Student: The site on this target, an EVE domain-containing protein from the Terrabacteria group, features a tryptophan with acidic residues nearby. The target sequence is MAYWLMKTEPNEYSYDNLVNEGITVWDGISNALALKYLRTMKIGDTALIYHTGKERKIVGTAEIVSLPYPNPTLDDPKLLVIQVKVGNRICNPIHLKQIKQDEYFAGFDLVKLPRLSIVPVSVPYWQRLQEMANG
The starting antibody Fv is VH: DVQLVESGGGLVQPGGSLRLSCTVSGISLDNRANTWVRQAPGKGLEYIGYIYTEDNTYYADSVKGRFTISKDTSKNTVYLQMNSLRAEDTAVYYCAREARGRLGPGLWGQGTLVTVSS VL: DIQMTQSPSTLSASVGDRVTITCQSSQNIDLLFLISWYQQKPGKAPKLLIYWASRLESGVPSRFSGSGSGTEFTLTISSLQPDDFATYYCAGQLDGGLWTFGQGTKLEIK

In silico complex, binder last:
Amino acid sequence: MAYWLMKTEPNEYSYDNLVNEGITVWDGISNALALKYLRTMKIGDTALIYHTGKERKIVGTAEIVSLPYPNPTLDDPKLLVIQVKVGNRICNPIHLKQIKQDEYFAGFDLVKLPRLSIVPVSVPYWQRLQEMANG
Amino acid sequence: DVQLVESGGGLVQPGGSLRLSCTVSGISLDNRANTWVRQAPGKGLEYIGYIYTEDNTYYADSVKGRFTISKDTSKNTVYLQMNSLRAEDTAVYYCAREARGRLGPGLWGQGTLVTVSS
Amino acid sequence: DIQMTQSPSTLSASVGDRVTITCQSSQNIDLLFLISWYQQKPGKAPKLLIYWASRLESGVPSRFSGSGSGTEFTLTISSLQPDDFATYYCAGQLDGGLWTFGQGTKLEIK
């Protein structure tokens, strides 16, 4: 079971949108490294949903519910999408500022690669983020 | 909060050229398909093409070879270059943007009129 | 390429009526998220109403609904309001090409 962080601009698509819809197609991924990570996702993997822009915080979870497949609306089989199902809202959202101030996360790609929209989350990072979310 | 504004429409003679612009505000151009749709006076809607990345474009047969879609991410602007214009290209040209999870155009500009006549 | 055929071309109805607009595709559309419905008022840009054949876009009243599968899709307005008099377009796509619009249905007040 792998863990991921997936970024979205909340003024375009928020966690509340995902709550209302239940399931959606996660699209709009063109960065080669992000696509490489997307290709490795498995059904049942957990994603942290991260709001970009002014919010810059982890707000909830989602479950990966499909294998990656080519975006059927584009004429390029390398451009993939994946389906996600709403998980649980995080009562105490985790701000990027908190993560940056914590030396534990110095090697975390959310900090090191700020333009990467799909970020792998190691089991140790997952556990610490869960502790921060639950108090 | 996201807006699309088309510009560059006008009167042009058959065989002429024109470049339309679609300026996007409130969000980055990256990672979303931008499309051009046209509507001739009194007629229905016709998709004419899209750009997703510089290497991923698609065109309707009616415009292929004459029209080119490009984008300038530094100006957050999508362009439609129209060459060898014909009278049947007379239309209101809309730009539209794919929204997450819709897999198609969800947000539209107000359109710009192109008139091709002698 | 896919063709989308709407019926009727023009529909006259009264406030409070239930109306149905039908769209047929020339091929099976196995992925329901490749079907959308748009509303357009004179002099205005189209607005997305329905995506994935049956899901309402944000801010669209619940009196609108979409359904269908395979080659036949419908847009229903359960109780017509004055603001609903407009032209409606279905749009379909197949195989990573362009969206193809139906010819439109003009909904007029009776």
């Amino acid at each position: 079971m792998a863990y991921w962080l997936m970024k979205t601009e909340p003024n375009e698509y928020s966690y509340d949108n995902l709550v209302n819809e239940g399931i959606t197609v996660w699209d709009g991924i063109s960065n080669a490294l992000a696509l490489k990570y997307l290709r490795t996702m498995k059904i049942g993997d957990t994603a942290l949903i991260y709001h970009t822009g002014k919010e810059r915080k982890i707000v909830g979870t989602a479950e990966i519910v499909s294998l990656p497949y080519p975006n059927p609306t584009l004429d390029d089989p390398k451009l993939l999408v994946i389906q996600v199902k709403v998980g649980n809202r995080i009562c105490n959202p985790i701000h990027l500022k908190q993560i940056k101030q914590d030396e534990y996360f110095a090697g975390f790609d959310l900090v090191k690669l700020p333009r990467l929209s799909i970020v792998p989350v190691s089991v140790p990072y997952w556990q610490r983020l869960q502790e921060m979310a639950n108090g | 909060d996201v807006q699309l504004v088309e510009s560059g429409g006008g009167l042009v003679q058959p065989g002429g050229s024109l470049r339309l612009s679609c300026t996007v505000s409130g969000i980055s151009l990256d990672n979303r398909a931008n499309t051009w749709v046209r509507q001739a006076p009194g007629k229905g809607l016709e998709y004419i093409g899209y750009i997703y990345t510089e290497d991923n474009t698609y065109y309707a047969d009616s415009v292929k070879g004459r029209f080119t879609i490009s984008k300038d991410t530094s100006k957050n602007t999508v362009y439609l270059q129209m060459n060898s214009l014909r009278a049947e290209d007379t239309a209101v040209y809309y730009c539209a943007r794919e929204a997450r999870g819709r897999l198609g155009p969800g947000l539209w500009g107000q359109g710009t009129l192109v008139t091709v006549s002698s | 390429d896919i063709q989308m055929t709407q019926s009727p071309s023009t529909l006259s109805a009264s406030v409070g009526d239930r109306v149905t607009i039908t769209c047929q595709s020339s091929q099976n559309i196995d992925l329901l998220f490749l079907i959308s419905w748009y509303q357009q008022k004179p002099g205005k840009a189209p607005k997305l109403l329905i995506y994935w054949a049956s899901r309402l876009e944000s801010g669209v009243p619940s009196r609108f609904s979409g359904s269908g599968s395979g080659t036949e899709f419908t847009l229903t307005i359960s109780s017509l309001q004055p603001d609903d008099f407009a032209t409606y377009y279905c749009a379909g796509q197949l195989d990573g090409g362009l969206w193809t619009f139906g010819q439109g249905t003009k909904l007029e007040i009776k």
How should I read what follows?

Tutor: Every structure and outcome here is a model's prediction, plausible but untested by experiment. Numbering runs sequentially along each chain. Antibody residues carry VH or VL; the rest, like that tryptophan, Trp26, belong to the target.

Student: What happens with VH tyrosine 58 to phenylalanine plus VH leucine 103 to histidine?

Tutor: The variant ranks worse than the start. VH Tyr58 lay against Asp75, and VH Leu103 against Val25 and Asp27. The model cannot place the variant reliably, so neither mutation can be singled out.

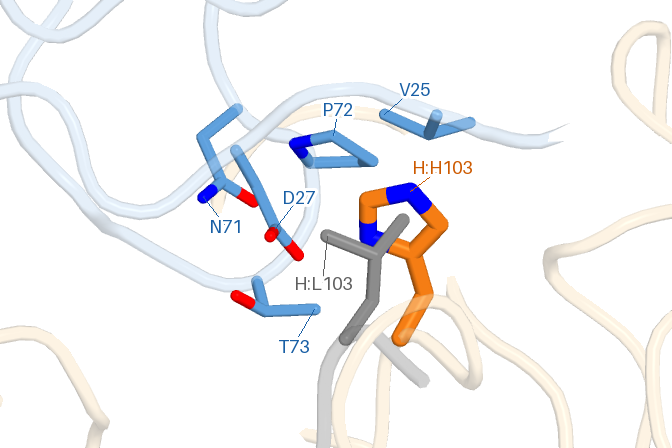
VH leucine 103 to histidine near Val25 and Asp27, with the old side chain gray, the new orange and target residues blue. Only one of the repeated predictions is pictured each time, with dashes for its possible hydrogen bonds; only those that persist from model to model count as bonds in the text.

Student: And VL phenylalanine 33 to isoleucine with VL tyrosine 51 to threonine?

Tutor: Predicted binding is weaker. VL Phe33 rested on Tyr69 and Pro72, while the framework residue VL Tyr51 only grazed Glu21. Smaller side chains may cover less surface, but the new arrangement is uncertain.

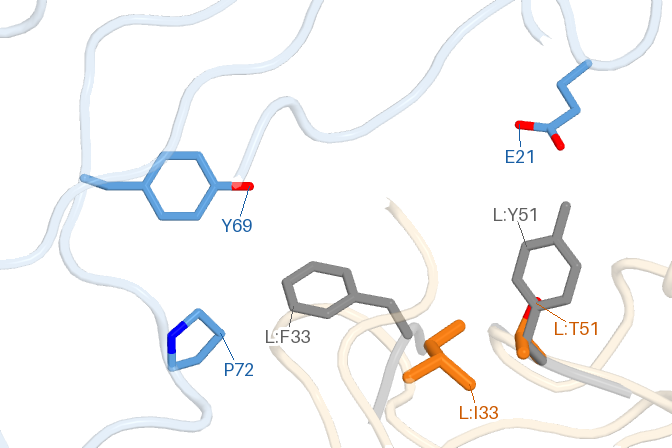
VL phenylalanine 33 to isoleucine and VL tyrosine 51 to threonine, overlaid on the earlier pose near Glu21, Tyr69 and Pro72.

Student: What about VH arginine 102 to tyrosine with VL tryptophan 52 to phenylalanine?

Tutor: This is expected to be a much weaker binder. VH Arg102 formed a salt bridge with Glu21, and VL Trp52 covered Thr24 and Val25. No dependable pose emerges; the lost charge, the smaller ring or both could be responsible.

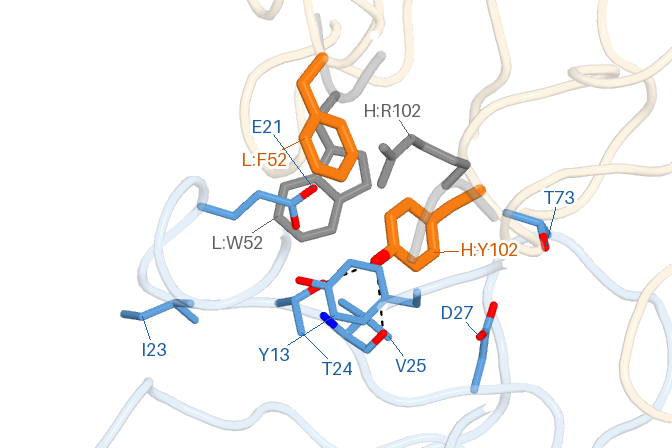
VH arginine 102 to tyrosine and VL tryptophan 52 to phenylalanine, with Glu21, Thr24 and Val25.

Student: VH leucine 103 to isoleucine, together with VL leucine 34 to glutamate?

Tutor: The pair is predicted to be very damaging. VH Leu103 met Val25 and Asp27, and VL Leu34 met Pro72. Altered branching or extra negative charge near an acidic surface might hurt, but the complex is too uncertain to tell.

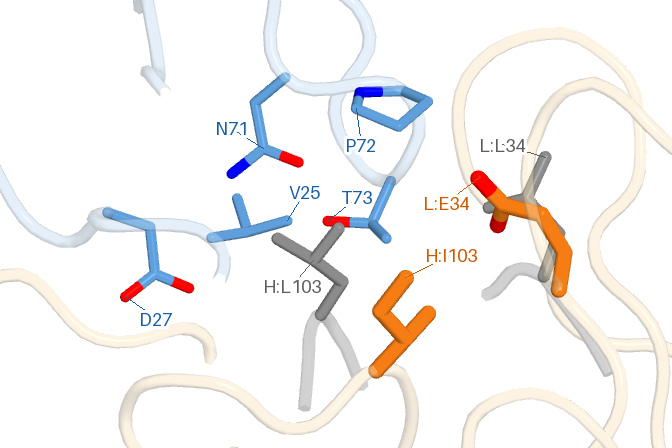
VH leucine 103 to isoleucine and VL leucine 34 to glutamate, near Val25, Asp27 and Pro72.

Student: And VL leucine 34 to arginine alone?

Tutor: It is predicted to be tolerated, ranking about level. Arginine only brushes Pro72, where leucine sat snugly. VL Gly96 loses its backbone hydrogen bond to Pro72, while VH Arg32 settles against Asp27, perhaps compensating. The start remains the running best.

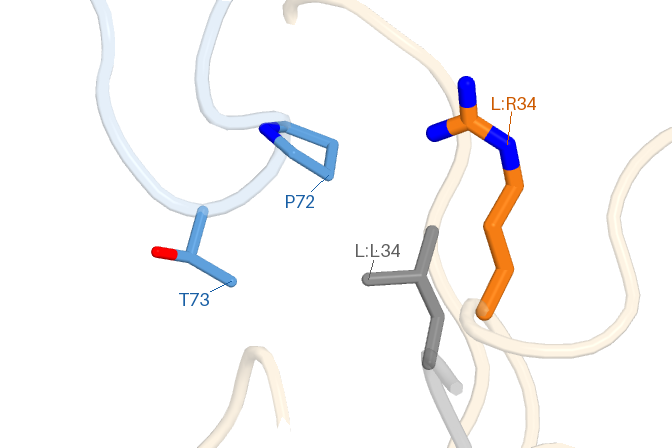
VL leucine 34 to arginine beside Pro72 and Thr73.

Student: What does VH arginine 100 to phenylalanine do?

Tutor: Predicted binding is much stronger, making this the running best. In CDR-H3, arginine lay against Tyr13 and Trp26 and hydrogen bonded to Thr8 and the Asp27 backbone. Phenylalanine gives up those bonds but keeps the aromatic neighbours, and VH Arg32 gains contact with Asp27. A ring probably suits this spot better than a charge that is costly to strip of water.

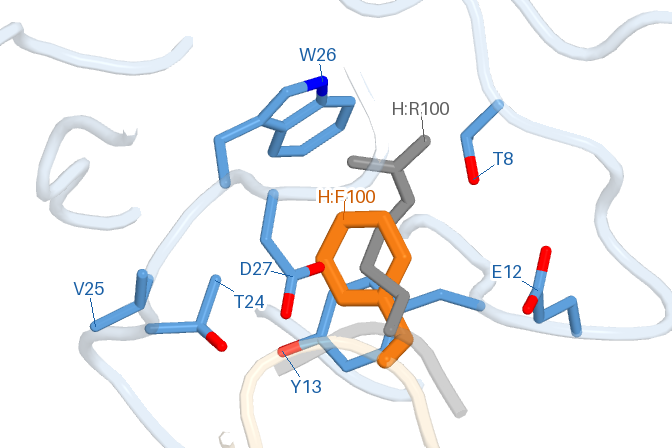
VH arginine 100 to phenylalanine among Thr8, Tyr13, Trp26 and Asp27.

Student: On that design, VH glycine 101 to asparagine with VH leucine 103 to isoleucine?

Tutor: The variant ranks far worse and has no trustworthy pose. The VH Gly101 backbone hydrogen bonded to Asp27, and VH Leu103 touched Asp27 and Pro72. Glycine may permit a turn that asparagine strains, though isoleucine could equally be the problem.

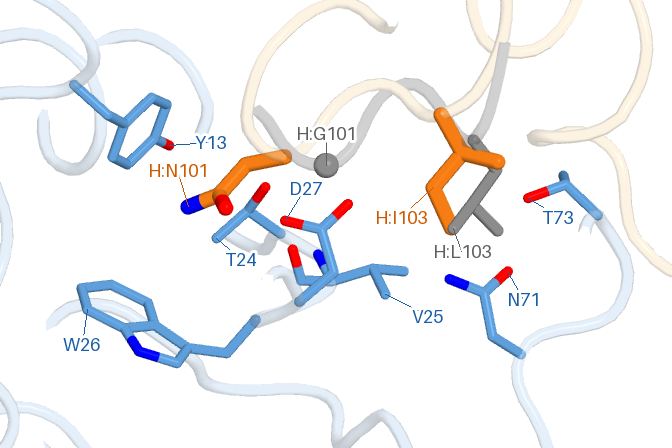
VH glycine 101 to asparagine and VH leucine 103 to isoleucine, near Val25, Trp26 and Asp27.

Student: How about VH asparagine 31 to aspartate with VH tyrosine 52 to phenylalanine?

Tutor: Predicted binding is essentially unchanged, so the running best stays. VH Asp31 keeps the hydrogen bond to Ser30 but leaves Gly28. VH Phe52 retains tyrosine's contacts with Ser30, Leu74 and Leu79 and adds Gly28, suggesting the hydroxyl is dispensable.

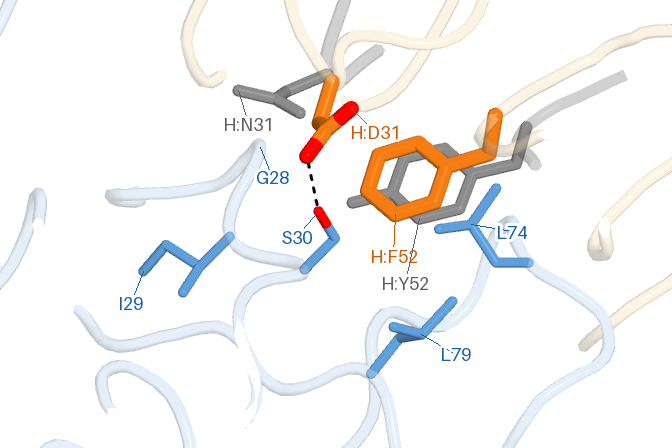
VH asparagine 31 to aspartate and VH tyrosine 52 to phenylalanine, with Gly28, Ser30, Leu74 and Leu79.

Student: VL arginine 55 to aspartate?

Tutor: That is expected to be a weaker binder. Arginine hydrogen bonded to the backbone of Glu21 and Ile23; aspartate makes no lasting contact, probably because it is short and cannot donate to carbonyls. VL Trp52 also slips off Thr24, although VL Leu32 reaches Pro72.

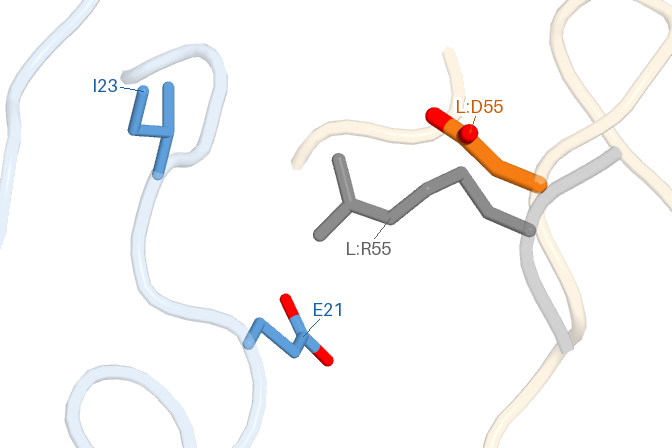
VL arginine 55 to aspartate beside Glu21 and Ile23.

Student: What about VH phenylalanine 100 to valine?

Tutor: It ranks far worse. Phenylalanine touched Tyr13 and Trp26, whereas valine meets Glu12 and Tyr13 and misses the tryptophan. Being hydrophobic is apparently insufficient without the ring's reach and flat face.

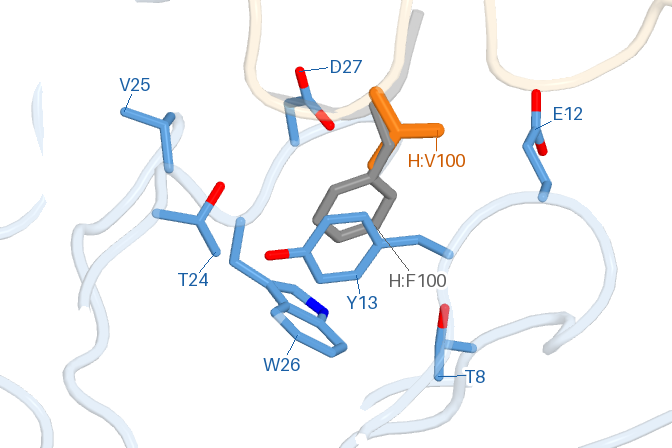
VH phenylalanine 100 to valine near Glu12, Tyr13 and Trp26.

Student: And VH tyrosine 52 to asparagine?

Tutor: The mutation is predicted to be severely damaging. Tyrosine spanned Ser30, Leu74 and Leu79, and with asparagine the model finds no convincing placement. A small polar group presumably cannot cover those leucines as an aromatic ring does.

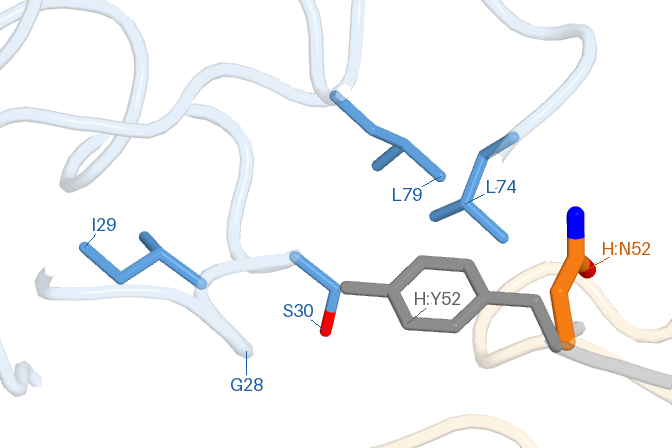
VH tyrosine 52 to asparagine facing Ser30, Leu74 and Leu79.

Student: VH tyrosine 52 to phenylalanine with VH glutamate 98 to tyrosine?

Tutor: Together they are predicted to be advantageous, and both enter the running best. VH Phe52 keeps Ser30, Leu74 and Leu79. VH Glu98 hydrogen bonded to Thr73 but sat near the like charge of Asp27; tyrosine is neutral and just skims Thr73. VL Leu31 and VL Asp95 also gain contact with Pro72. Relieved repulsion is a plausible reason, but neither mutation appears alone.

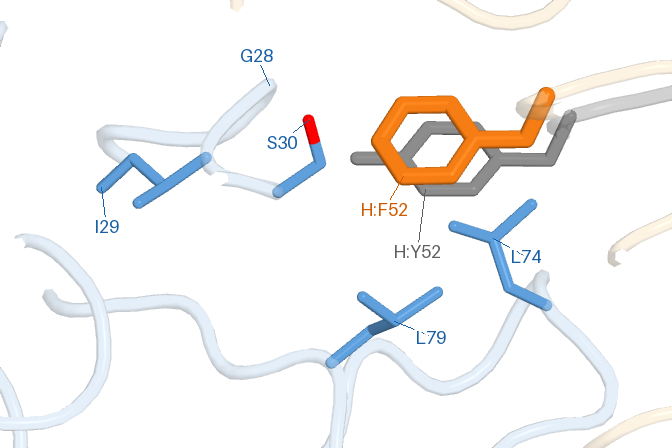
VH tyrosine 52 to phenylalanine with Ser30, Leu74 and Leu79.

Student: What of VH leucine 103 to isoleucine with VL phenylalanine 33 to tryptophan?

Tutor: Predicted binding is much weaker. VH Ile103 trades Asp27 for Val25 and Thr73 while keeping Pro72. VL Trp33 adds Pro72 and Gln83 to phenylalanine's Val25 and Tyr69. These broader contacts do not explain the drop. Every variant altering VH Leu103 ranks worse, though always with another mutation present.

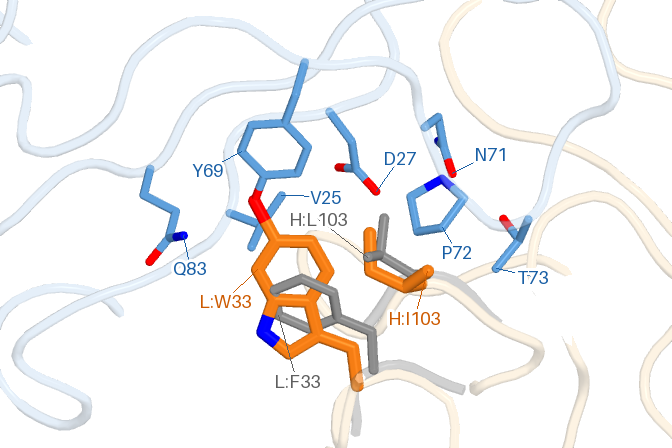
VH leucine 103 to isoleucine and VL phenylalanine 33 to tryptophan, around Val25, Asp27, Tyr69, Pro72 and Gln83.

Student: And VH phenylalanine 100 back to arginine?

Tutor: The reversal ranks far worse. Arginine still lies against Tyr13 and Trp26 and regains its hydrogen bond to the Asp27 backbone. That bond seemingly cannot replace pairing a neutral ring with these aromatics.

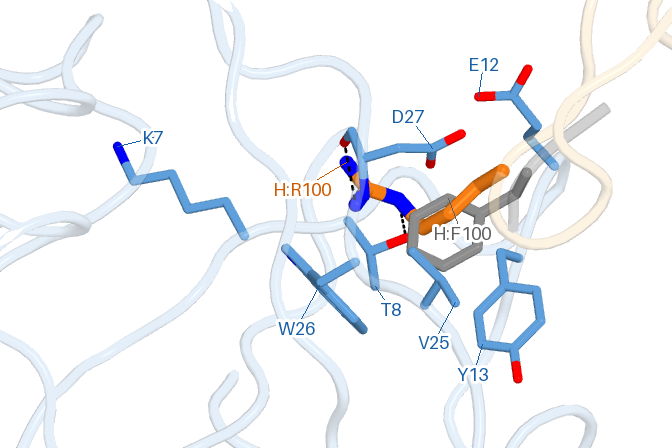
VH phenylalanine 100 to arginine near Tyr13, Trp26 and Asp27.

Student: What does VH tyrosine 58 to lysine do?

Tutor: The variant is expected to be a stronger binder and becomes the running best. Tyrosine simply leaned on Asp75, while lysine forms a salt bridge, probably a better match for the carboxylate. Elsewhere, VL Trp99 gains Thr73, and VH Ile27 shifts from Asn11 to Glu9.

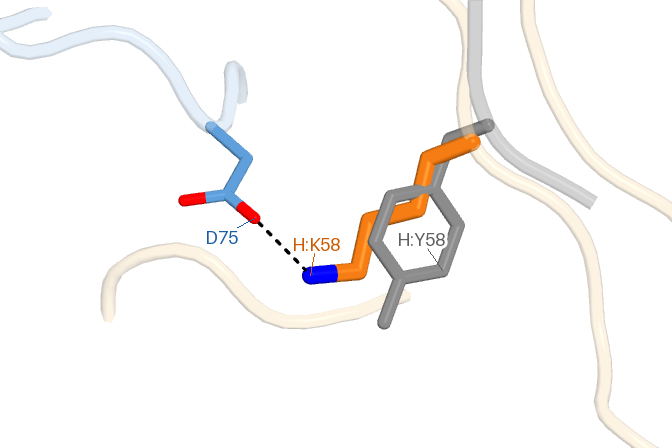
VH tyrosine 58 to lysine beside Asp75.

Student: Which design is best overall?

Tutor: That one, carrying VH Phe52, Lys58, Tyr98 and Phe100. It ranks far better than the start, with a confidently modelled interface. Its sequence is VH: DVQLVESGGGLVQPGGSLRLSCTVSGISLDNRANTWVRQAPGKGLEYIGYIFTEDNTKYADSVKGRFTISKDTSKNTVYLQMNSLRAEDTAVYYCARYAFGRLGPGLWGQGTLVTVSS VL: DIQMTQSPSTLSASVGDRVTITCQSSQNIDLLFLISWYQQKPGKAPKLLIYWASRLESGVPSRFSGSGSGTEFTLTISSLQPDDFATYYCAGQLDGGLWTFGQGTKLEIK

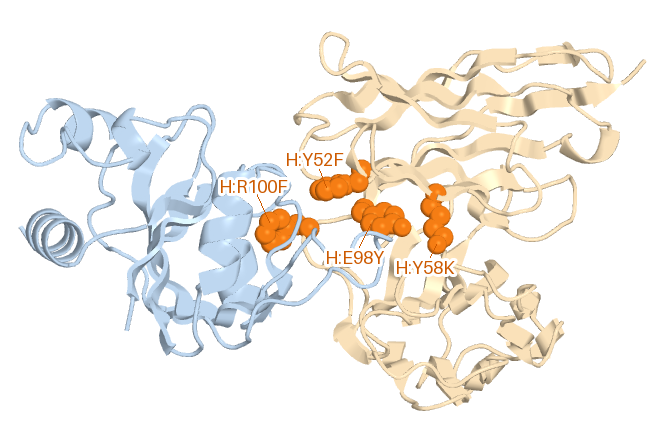
The final complex, target pale blue and antibody pale orange, with side chains that differ from the start as orange spheres.

Student: So what does this target want from a binder?

Tutor: The predictions favor aromatic rings on its hydrophobic patches: phenylalanine at VH 100 against Tyr13 and Trp26, and phenylalanine or tyrosine at VH 52 over Leu74 and Leu79. Around them, they favor lysine at VH 58 for Asp75 and arginine at VL 55 for the Glu21 backbone. VH Arg32, Arg97 and Arg102 supply further modelled salt bridges to Glu12, Asp27 and Glu21.

Paired mutations suggest, less firmly, a neutral residue at VH 98 and keeping VH Gly101, VH Leu103, VL Phe33 and VL Trp52. The predictions disfavor valine or arginine at VH 100, asparagine at VH 52 and aspartate at VL 55. Positive charge seems most useful where it meets a carboxylate or backbone carbonyl away from the aromatic patch.